# Shaping a minibinder for a Bacillus Rieske domain-containing protein

The starting design is an 86-residue minibinder modelled with its fourth strand paired along an exposed strand of the target, a Rieske domain-containing protein from Bacillus.

Target: MNRQDFFKEMRKGLFSTIRTVSEPFVDEEIEKLEKTADSMLGIRWMFVCQMDTEFSKVNEYFINGKPIYIIHANGNMRALSGICPSCSNLLNLSNLLLTCKCFNCSKDYNFQTESGNLAFEELPILLKSGGYYIGLKR

Starting design: MKTIFEFEKDGLKVTTTLMDKDVARIFIEIGDNPEDYYSIWATKKQAERMIASGLSLLSEMKKPGFKNPPQLKRLVKIGLDLFLAQ

Folding the sequences together gives this model.
Amino acid sequence: MNRQDFFKEMRKGLFSTIRTVSEPFVDEEIEKLEKTADSMLGIRWMFVCQMDTEFSKVNEYFINGKPIYIIHANGNMRALSGICPSCSNLLNLSNLLLTCKCFNCSKDYNFQTESGNLAFEELPILLKSGGYYIGLKR
Amino acid sequence: MKTIFEFEKDGLKVTTTLMDKDVARIFIEIGDNPEDYYSIWATKKQAERMIASGLSLLSEMKKPGFKNPPQLKRLVKIGLDLFLAQ
């Protein structure tokens, strides 16, 4: 289970339990419970972009002092940290080659061939009212 | 956010921007296709070294005997290669 799946499963399990017990409550009380669960897991949700954004295969954003990649393929969305998990250096993108590389470790990944030796830290991504959000640990 | 260096010639555009106090982005656009780019992230120290290398190259270009404009692209590439070899 990767990090994104772990957060999604924990959040889903908590919300399912809350929703079952609190089903007669209004929607705004449910949202308050969801915020409380996210706070207990130590997740801060950061806005990335609007729902109607036209995505390329690789999309780069600068959020909370770091580059973030949104990968869009076949209707699926993944969020990846732009920080090398091995050395904490900033990752570098060639959108011409669809390749991301850590120049310190010399590890790379090609988003088109889906191959390489660079392992990314995956980040949770959600579609909420207002657009797409990523989850960052506090 | 502050642009600290811009260069554009012959379909190559390089823009260096301080994104915050510690992080710079060197954005390299190639040709007219907006999808054809490199995004290079550097600490402020690494970006300052890149600018210093660029200033050194410009100083060499002003000396008598530098008469070959195609070498400008080569000199910029040498600067980028030196920066990226960190």

The binder's Y37 and S39 make backbone hydrogen bonds within the target's L93–L96 stretch. Binder residues R25, S39 and W41 converge on the target's E60, while M19, V23 and W41 cover its F62.

Structures and changes in binding are computed here, and no experiment has checked them. Each design adds mutations to the incumbent, the best binder so far, and is compared with it.

## 1. R25Y/E35P/Y37F

Binder R25 forms a salt bridge with target E60, E35 hydrogen-bonds to target S56 and N95, and Y37 rests on target L93 and N95. What follows from replacing all three?

The predicted effect is strongly negative, and no reliable pose emerges. Tyrosine cannot supply arginine's charge and proline restricts the loop, so either could contribute.

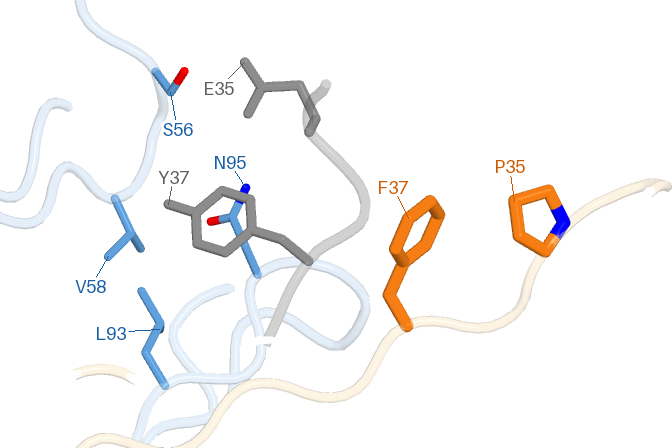
Y37F and E35P, overlaid on the earlier pose near target S56, V58, L93 and N95, with old side chains gray, new ones orange and target residues blue. In every panel, a dashed line is a polar contact in that particular model; the text goes by what most predictions agree on, which may be fewer bonds.

## 2. R25E/E35D/W41Y

Alongside R25 and E35, this changes W41, which hydrogen-bonds to target E60 and lies against target F62, P67 and L90. How does the binder respond?

It is predicted to bind far more weakly, and its placement is uncertain. R25E probably turns attraction to target E60 into repulsion.

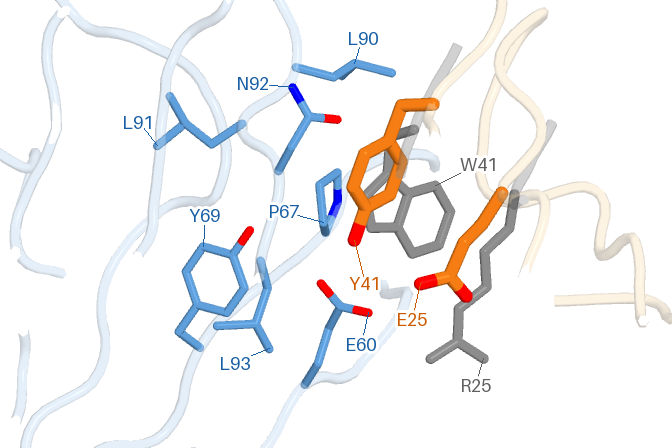
W41Y and R25E, overlaid on the earlier pose near target E60, P67, L90 and N92.

## 3. R25E/I40V/A42Y

Binder I40 touches target N92 and F103, and A42 grazes target L90. What happens when both are resized and R25, the partner of target E60, reverses charge?

The modelled interaction gets much weaker, again without a dependable pose. Every design lacking R25 has lost its pose, suggesting that the salt bridge matters, though none tests it alone.

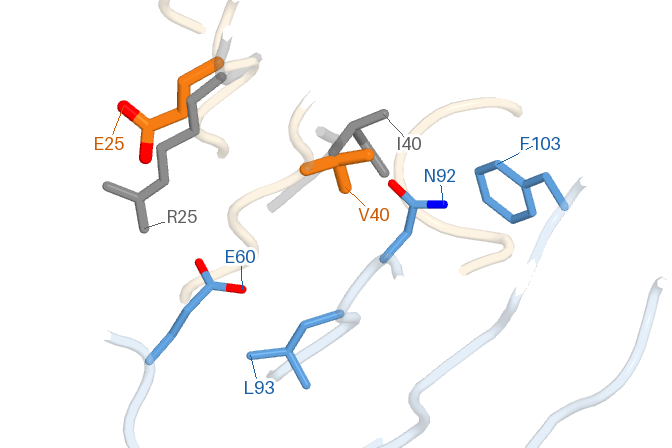
I40V and R25E, overlaid on the earlier pose near target E60, N92 and F103.

## 4. L57P/P64D/K77S

These residues, in the binder's second and third helices, have no lasting target contact. What does changing them do?

The design is predicted to bind far more tightly and becomes the incumbent. P57 meets target F103, while D64 touches target L97 and forms a salt bridge with target K101. S77 stays clear. Binder T43 and Q46 also engage the target's N89–L90 loop, although E35 and Y37 lose some contacts. The broader footprint plausibly explains the gain.

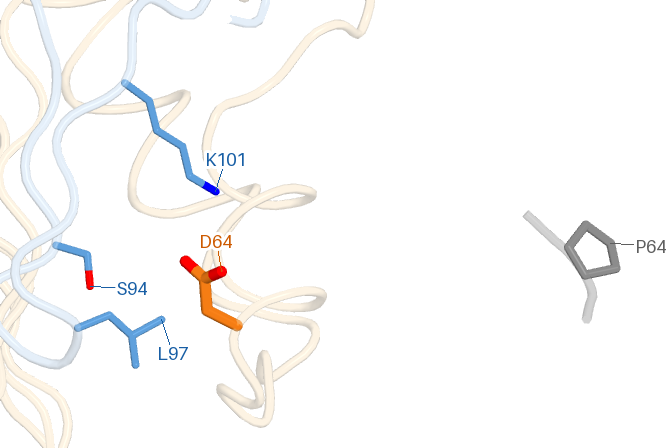
P64D near target S94, L97 and K101, with the old binder overlaid on the new pose.

## 5. E35K/Y37E/Q46M

Binder E35 and Y37 contact target N95, and Q46 lies along target N89 and L90, hydrogen-bonding to the latter's backbone. How do the replacements fare?

The predicted effect is negative. K35 only brushes target L96, and E37 keeps the backbone pairing without the ring's packing. M46 still fits against the loop but lacks glutamine's hydrogen-bonding amide. These losses probably add up.

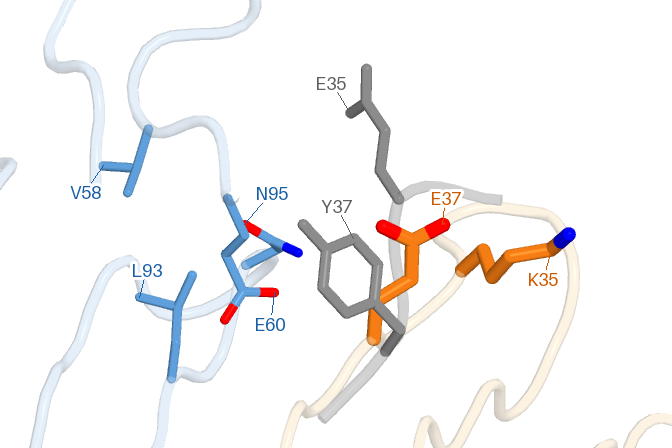
Y37E and E35K near target V58, E60, L93 and N95.

## 6. M19A/I40V/Q46N

What comes of shortening M19 on target F62, I40 on target N92 and Q46 on the target's N89–L90 loop?

The modelled interaction gets much weaker. A19 still touches target F62 and V40 shifts to target F103. N46 hydrogen-bonds to target N89 but loses L90, perhaps because its amide no longer reaches far enough.

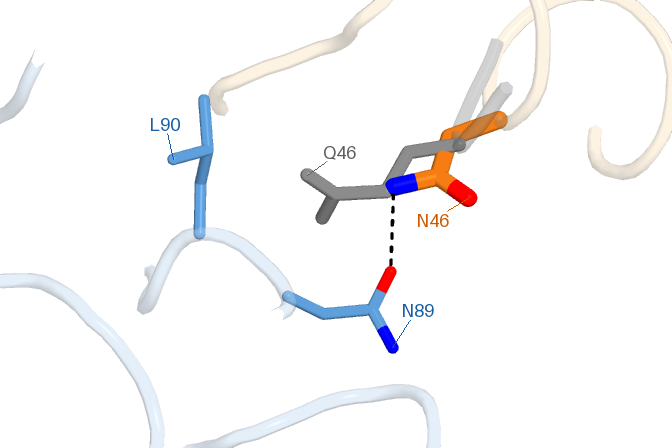
Q46N beside target N89 and L90.

## 7. W41Y/L55H/S56T

Binder W41 combines hydrophobic packing with a hydrogen bond to target E60, whereas binder L55 and S56 make no regular contact. Which way does this combination go?

It is predicted to bind much more weakly. Y41 keeps the packing partners but loses the E60 bond, possibly because its hydroxyl sits differently from tryptophan's ring NH. H55 reaches target F103, which T56 skims, without offsetting the loss.

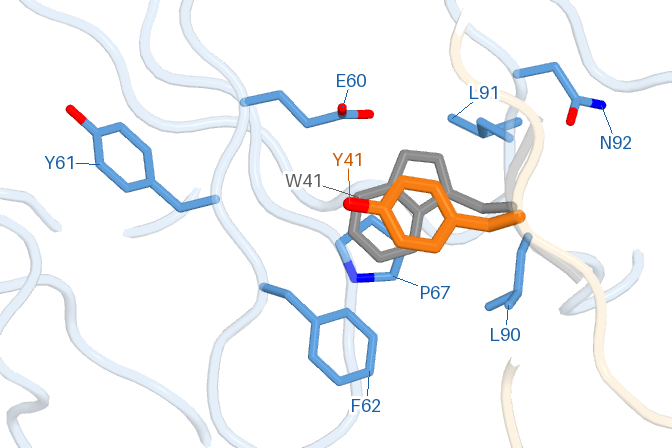
W41Y among target E60, F62, P67 and L90.

## 8. E35Y/Y38P/L55Y

Binder E35 has a backbone hydrogen bond to target N95, Y38 rests on target S94, and L55 is free. What is the effect of moving aromatic rings and adding a proline?

The predicted effect is sharply negative. P38 still touches target S94, but Y35 and Y37 lose their bonds to target N95, and Y55 finds no partner. Proline lacks a backbone NH and may distort the pairing strand. Binder D64 also nears the like-charged target D108.

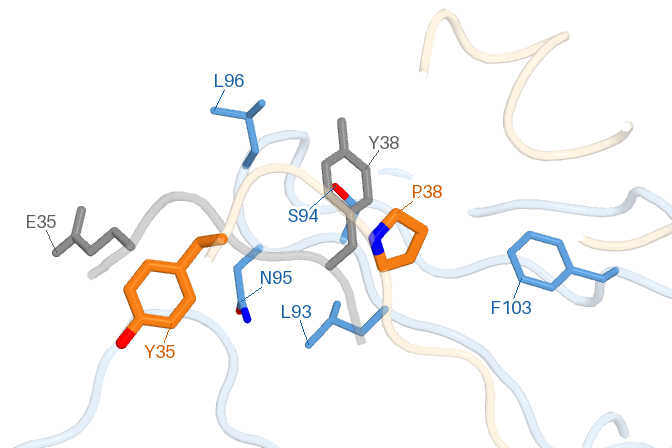
Y38P and E35Y near target L93, S94, N95 and L96.

## 9. I40K/A42G/S56A

In the pairing strand, I40 touches target N92 and A42 skims target L90, while binder S56 lies away from the interface. How does the design respond?

The modelled interaction gets far weaker, with no trustworthy pose. Lysine and glycine favor strands less than the residues they replace, which may loosen this edge.

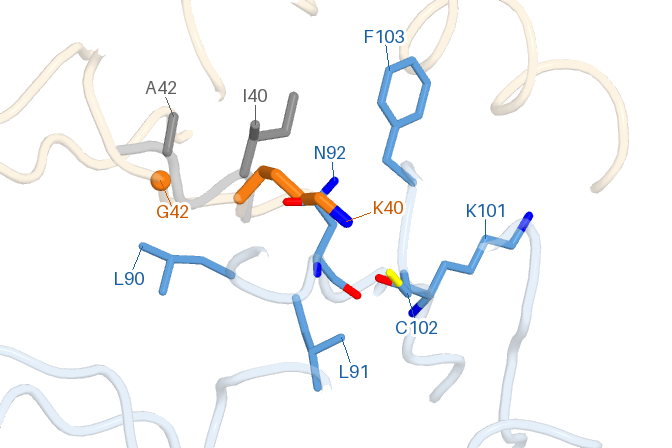
I40K and A42G, overlaid on the earlier pose near target L90, N92, K101 and F103.

## 10. Y38A/W41Y/E60T

Binder Y38 lies on target S94, W41 bonds to target E60 and N92, and the binder's own E60 grazes target K101. What do smaller residues bring?

The design is predicted to bind far more weakly. A38 retains its contact and T60 remains peripheral, but Y41 loses both hydrogen bonds, a likely contributor.

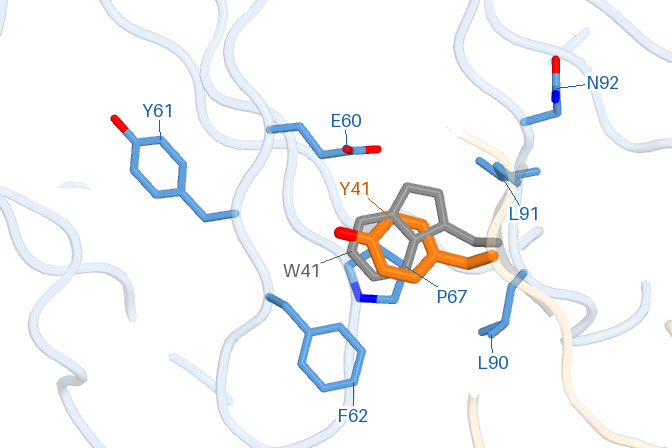
W41Y near target E60, F62, L90 and N92.

## 11. Y38H/S56I/P57Y

Binder Y38 touches target S94, P57 touches target F103, and binder S56 has no partner. What does this exchange yield?

The predicted effect is negative, even though H38 adds a hydrogen bond to target S94. Neither I56 nor Y57 holds a contact, and binder V23 and T43 leave target L90. Proline's compact ring may seat the helix better.

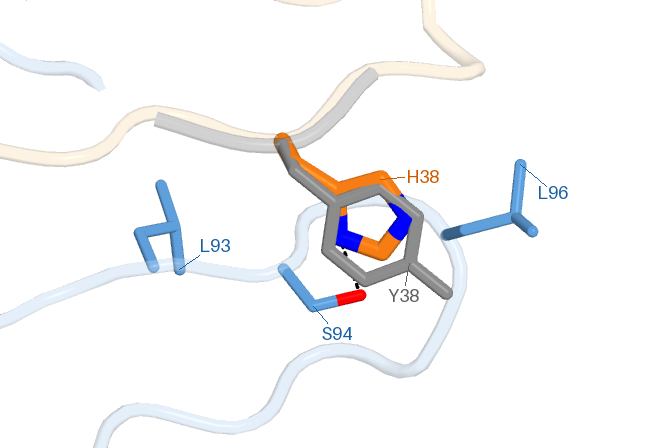
Y38H beside target L93, S94 and L96.

## 12. A24F/W41F/L55I

A24 and L55 sit off the interface, while W41 covers the target's hydrophobic patch and bonds to its E60. How do these nonpolar replacements perform?

The modelled interaction gets weaker. F24 and I55 remain uninvolved, and F41 preserves the packing but cannot donate a hydrogen bond to target E60. That shared loss may hurt both phenylalanine and tyrosine, though it does not explain why this drop is smaller.

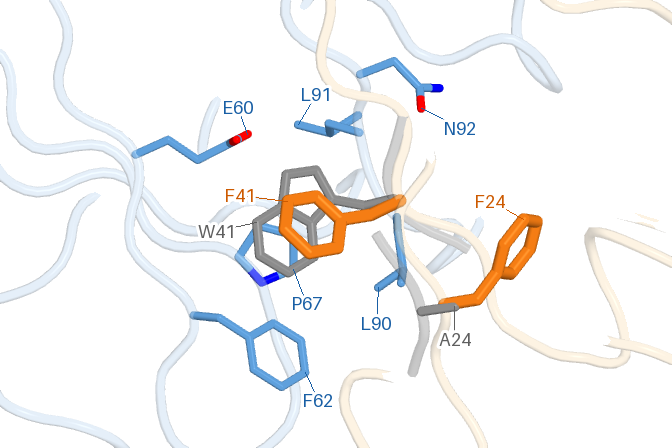
W41F and A24F, with target E60, F62, P67 and L90.

## 13. E35Q/S39G/D64S

Binder E35 bonds to target N95, S39 to target E60 and the L93 backbone, and D64 pairs with target K101. What happens when they change together?

Binding is predicted to be much weaker, and the pose is unresolved. Glycine removes serine's hydroxyl and adds flexibility, while S64 cannot form a salt bridge. Either could be responsible.

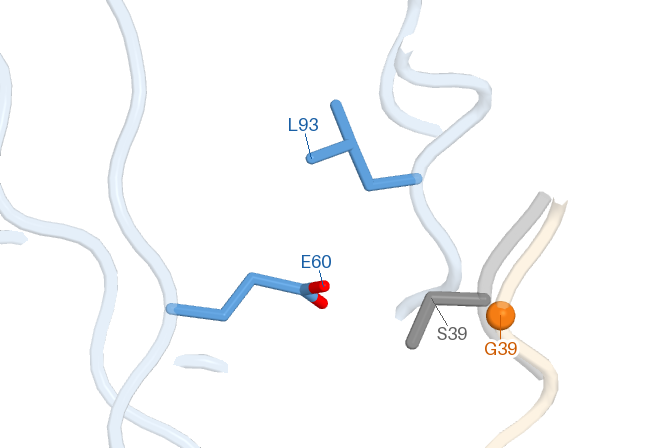
S39G beside target E60 and L93.

## 14. M19V/T43L/P57Q

These binder residues rest on target F62, L90 and F103, respectively. What does replacing them do?

The predicted effect is negative. V19 keeps its contact, but L43 only skims target L90, Q46 loses its bond there, and Q57 leaves target F103. As in design 11, replacing P57 accompanies a looser hold on L90, hinting that the two regions are coupled.

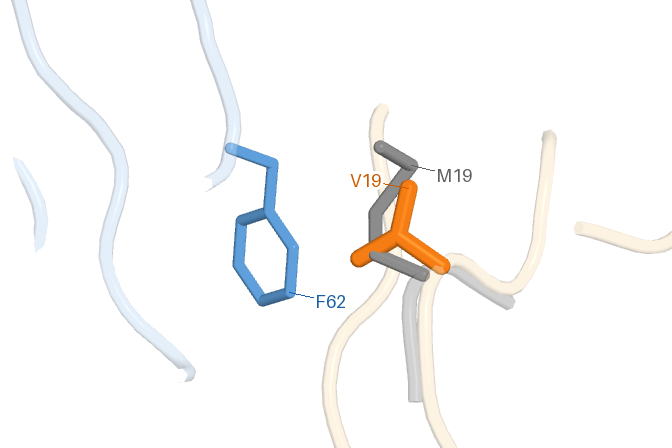
M19V against target F62.

## 15. D20N/W41Y/L55A

Binder D20 and W41 both touch target F62, W41 also bonds to target E60 and N92, and L55 is unengaged. Where does this set lead?

The design is predicted to bind much more weakly. N20 makes only glancing contact, A55 makes none, and Y41 again loses both bonds. Large drops with different companion mutations increasingly implicate W41Y.

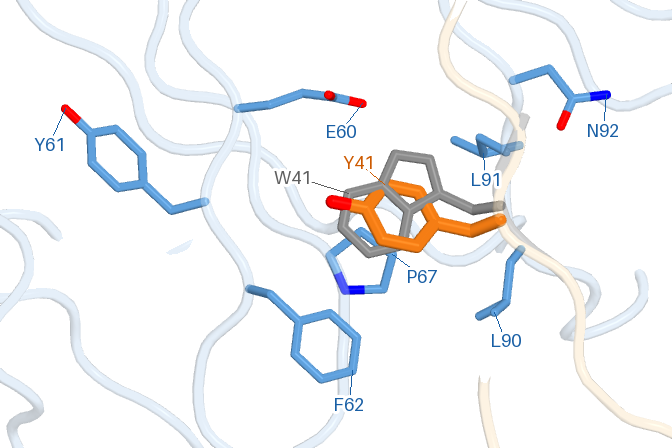
W41Y beside target E60, P67, L90 and N92.

## 16. E35Y/S39N/T43Y

Binder E35 contacts target N95, S39 bonds to target E60 and L93, and T43 touches target L90. What is the effect of enlarging all three?

The modelled interaction gets weaker. The new residues keep those contacts, and Y35 adds backbone pairing with target L96, but binder R25 loses its salt bridge. The bulkier N39 may crowd arginine away from target E60.

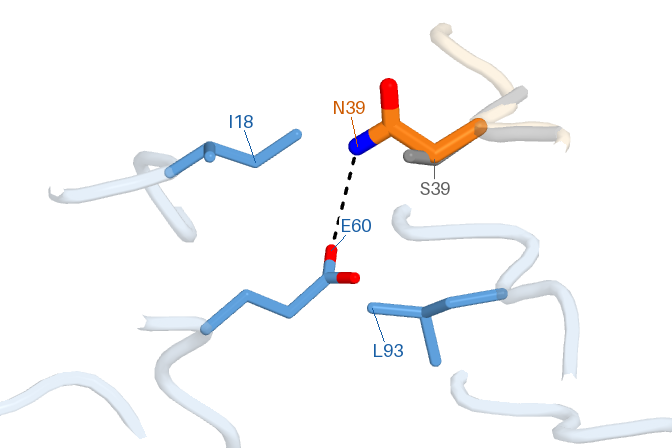
S39N near target E60 and L93, with the old binder overlaid on the new pose.

## 17. F27L/R49E/K62E

Binder F27 and K62 have no persistent target contact, and R49 just brushes target N104. What comes of a smaller hydrophobic residue and two charge reversals?

The predicted effect is positive, making this the incumbent. E49 lightly touches target N89, while L27 and E62 stay clear. The contacts do not explain the gain, which might reflect overall charge or internal packing.

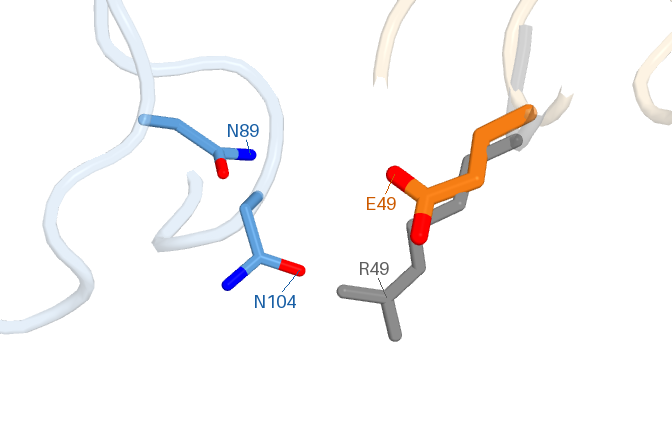
R49E near target N89 and N104.

## 18. V23N/S39M/Q46I

Binder V23 lies on target F62 and L90, while S39 and Q46 hydrogen-bond to target E60 and L90, respectively. How does swapping polar and nonpolar character play out?

The modelled interaction gets far weaker, and no convincing pose forms. The likely cause is mismatched chemistry: an amide faces a hydrophobic patch, while two hydrogen-bonding side chains disappear.

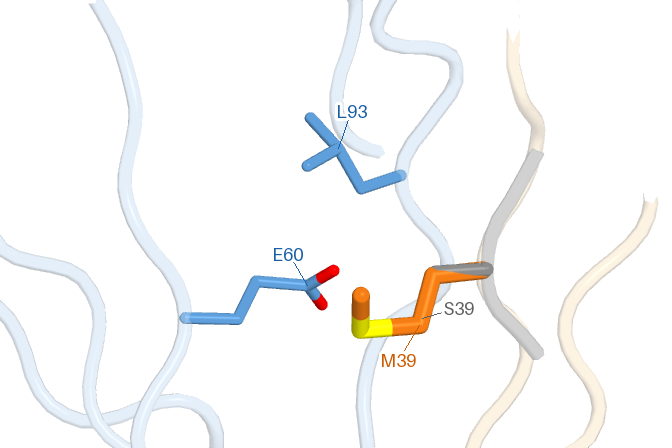
S39M, overlaid on the earlier pose beside target E60 and L93.

## 19. M50L/M61Y/Q86N

Binder M50 and M61 lie in helices and Q86 ends the chain, none steadily touching the target. What do these substitutions change?

The design is predicted to bind more tightly and becomes the incumbent. Binder Y61 settles against target F103, which L50 grazes, while N86 stays free. Binder E60 gains a salt bridge with target K101, and Y38 reaches target L96. Aromatic packing and charge pairing plausibly both help.

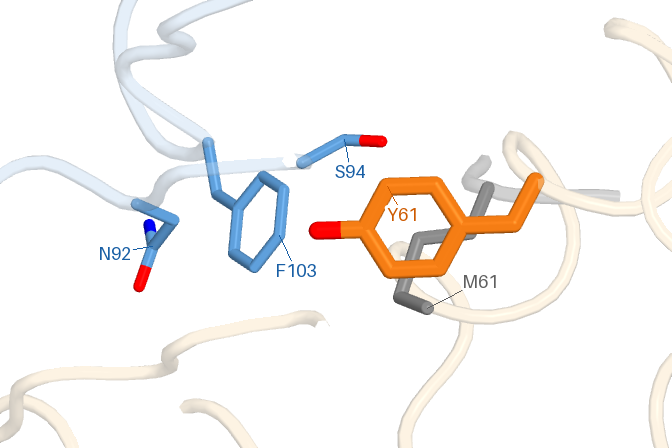
M61Y near target N92, S94 and F103.

## What this target wants

Design 19 is the best overall, carrying the mutations of designs 4, 17 and 19. It has a confidently modelled interface and is predicted to bind far more tightly than the start.

Final design: MKTIFEFEKDGLKVTTTLMDKDVARILIEIGDNPEDYYSIWATKKQAEELIASGLSPLSEYEKDGFKNPPQLKRLVSIGLDLFLAN

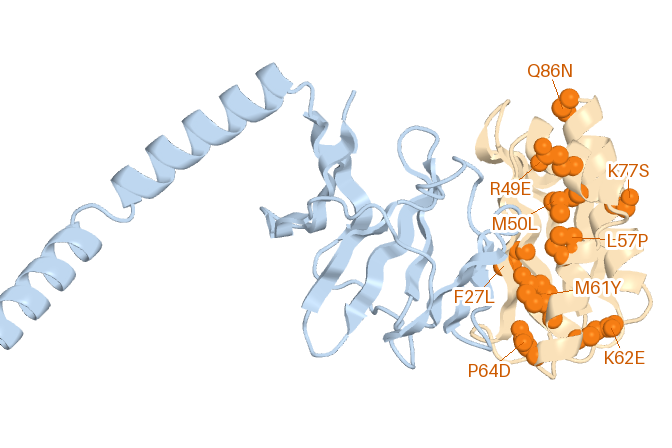
The final complex, with the target pale blue, the binder pale orange and side chains that differ from the start as orange spheres.

Because mutations came in groups, individual preferences remain inferences. The predictions favor an intact binder strand at 37–41, paired with the target's N92–N95 stretch. Around target E60, they favor positive R25, small polar S39 and W41, which both donates a hydrogen bond and joins M19 and V23 over the hydrophobic patch of target F62, P67 and L90. Binder T43 and the long amide of Q46 suit the target's N89–L90 loop.

They also favor a second helix presenting compact P57 and aromatic Y61 to target F103, and an acidic residue to target K101. Binder D64 fills that role in design 4, whereas in the final model binder E60 does, with D64 resting on target L97.

The predictions argue against removing the charge at binder position 25, replacing W41 with smaller rings, putting proline or glycine in the pairing strand, and trading away the side-chain hydrogen bonds of S39 or Q46.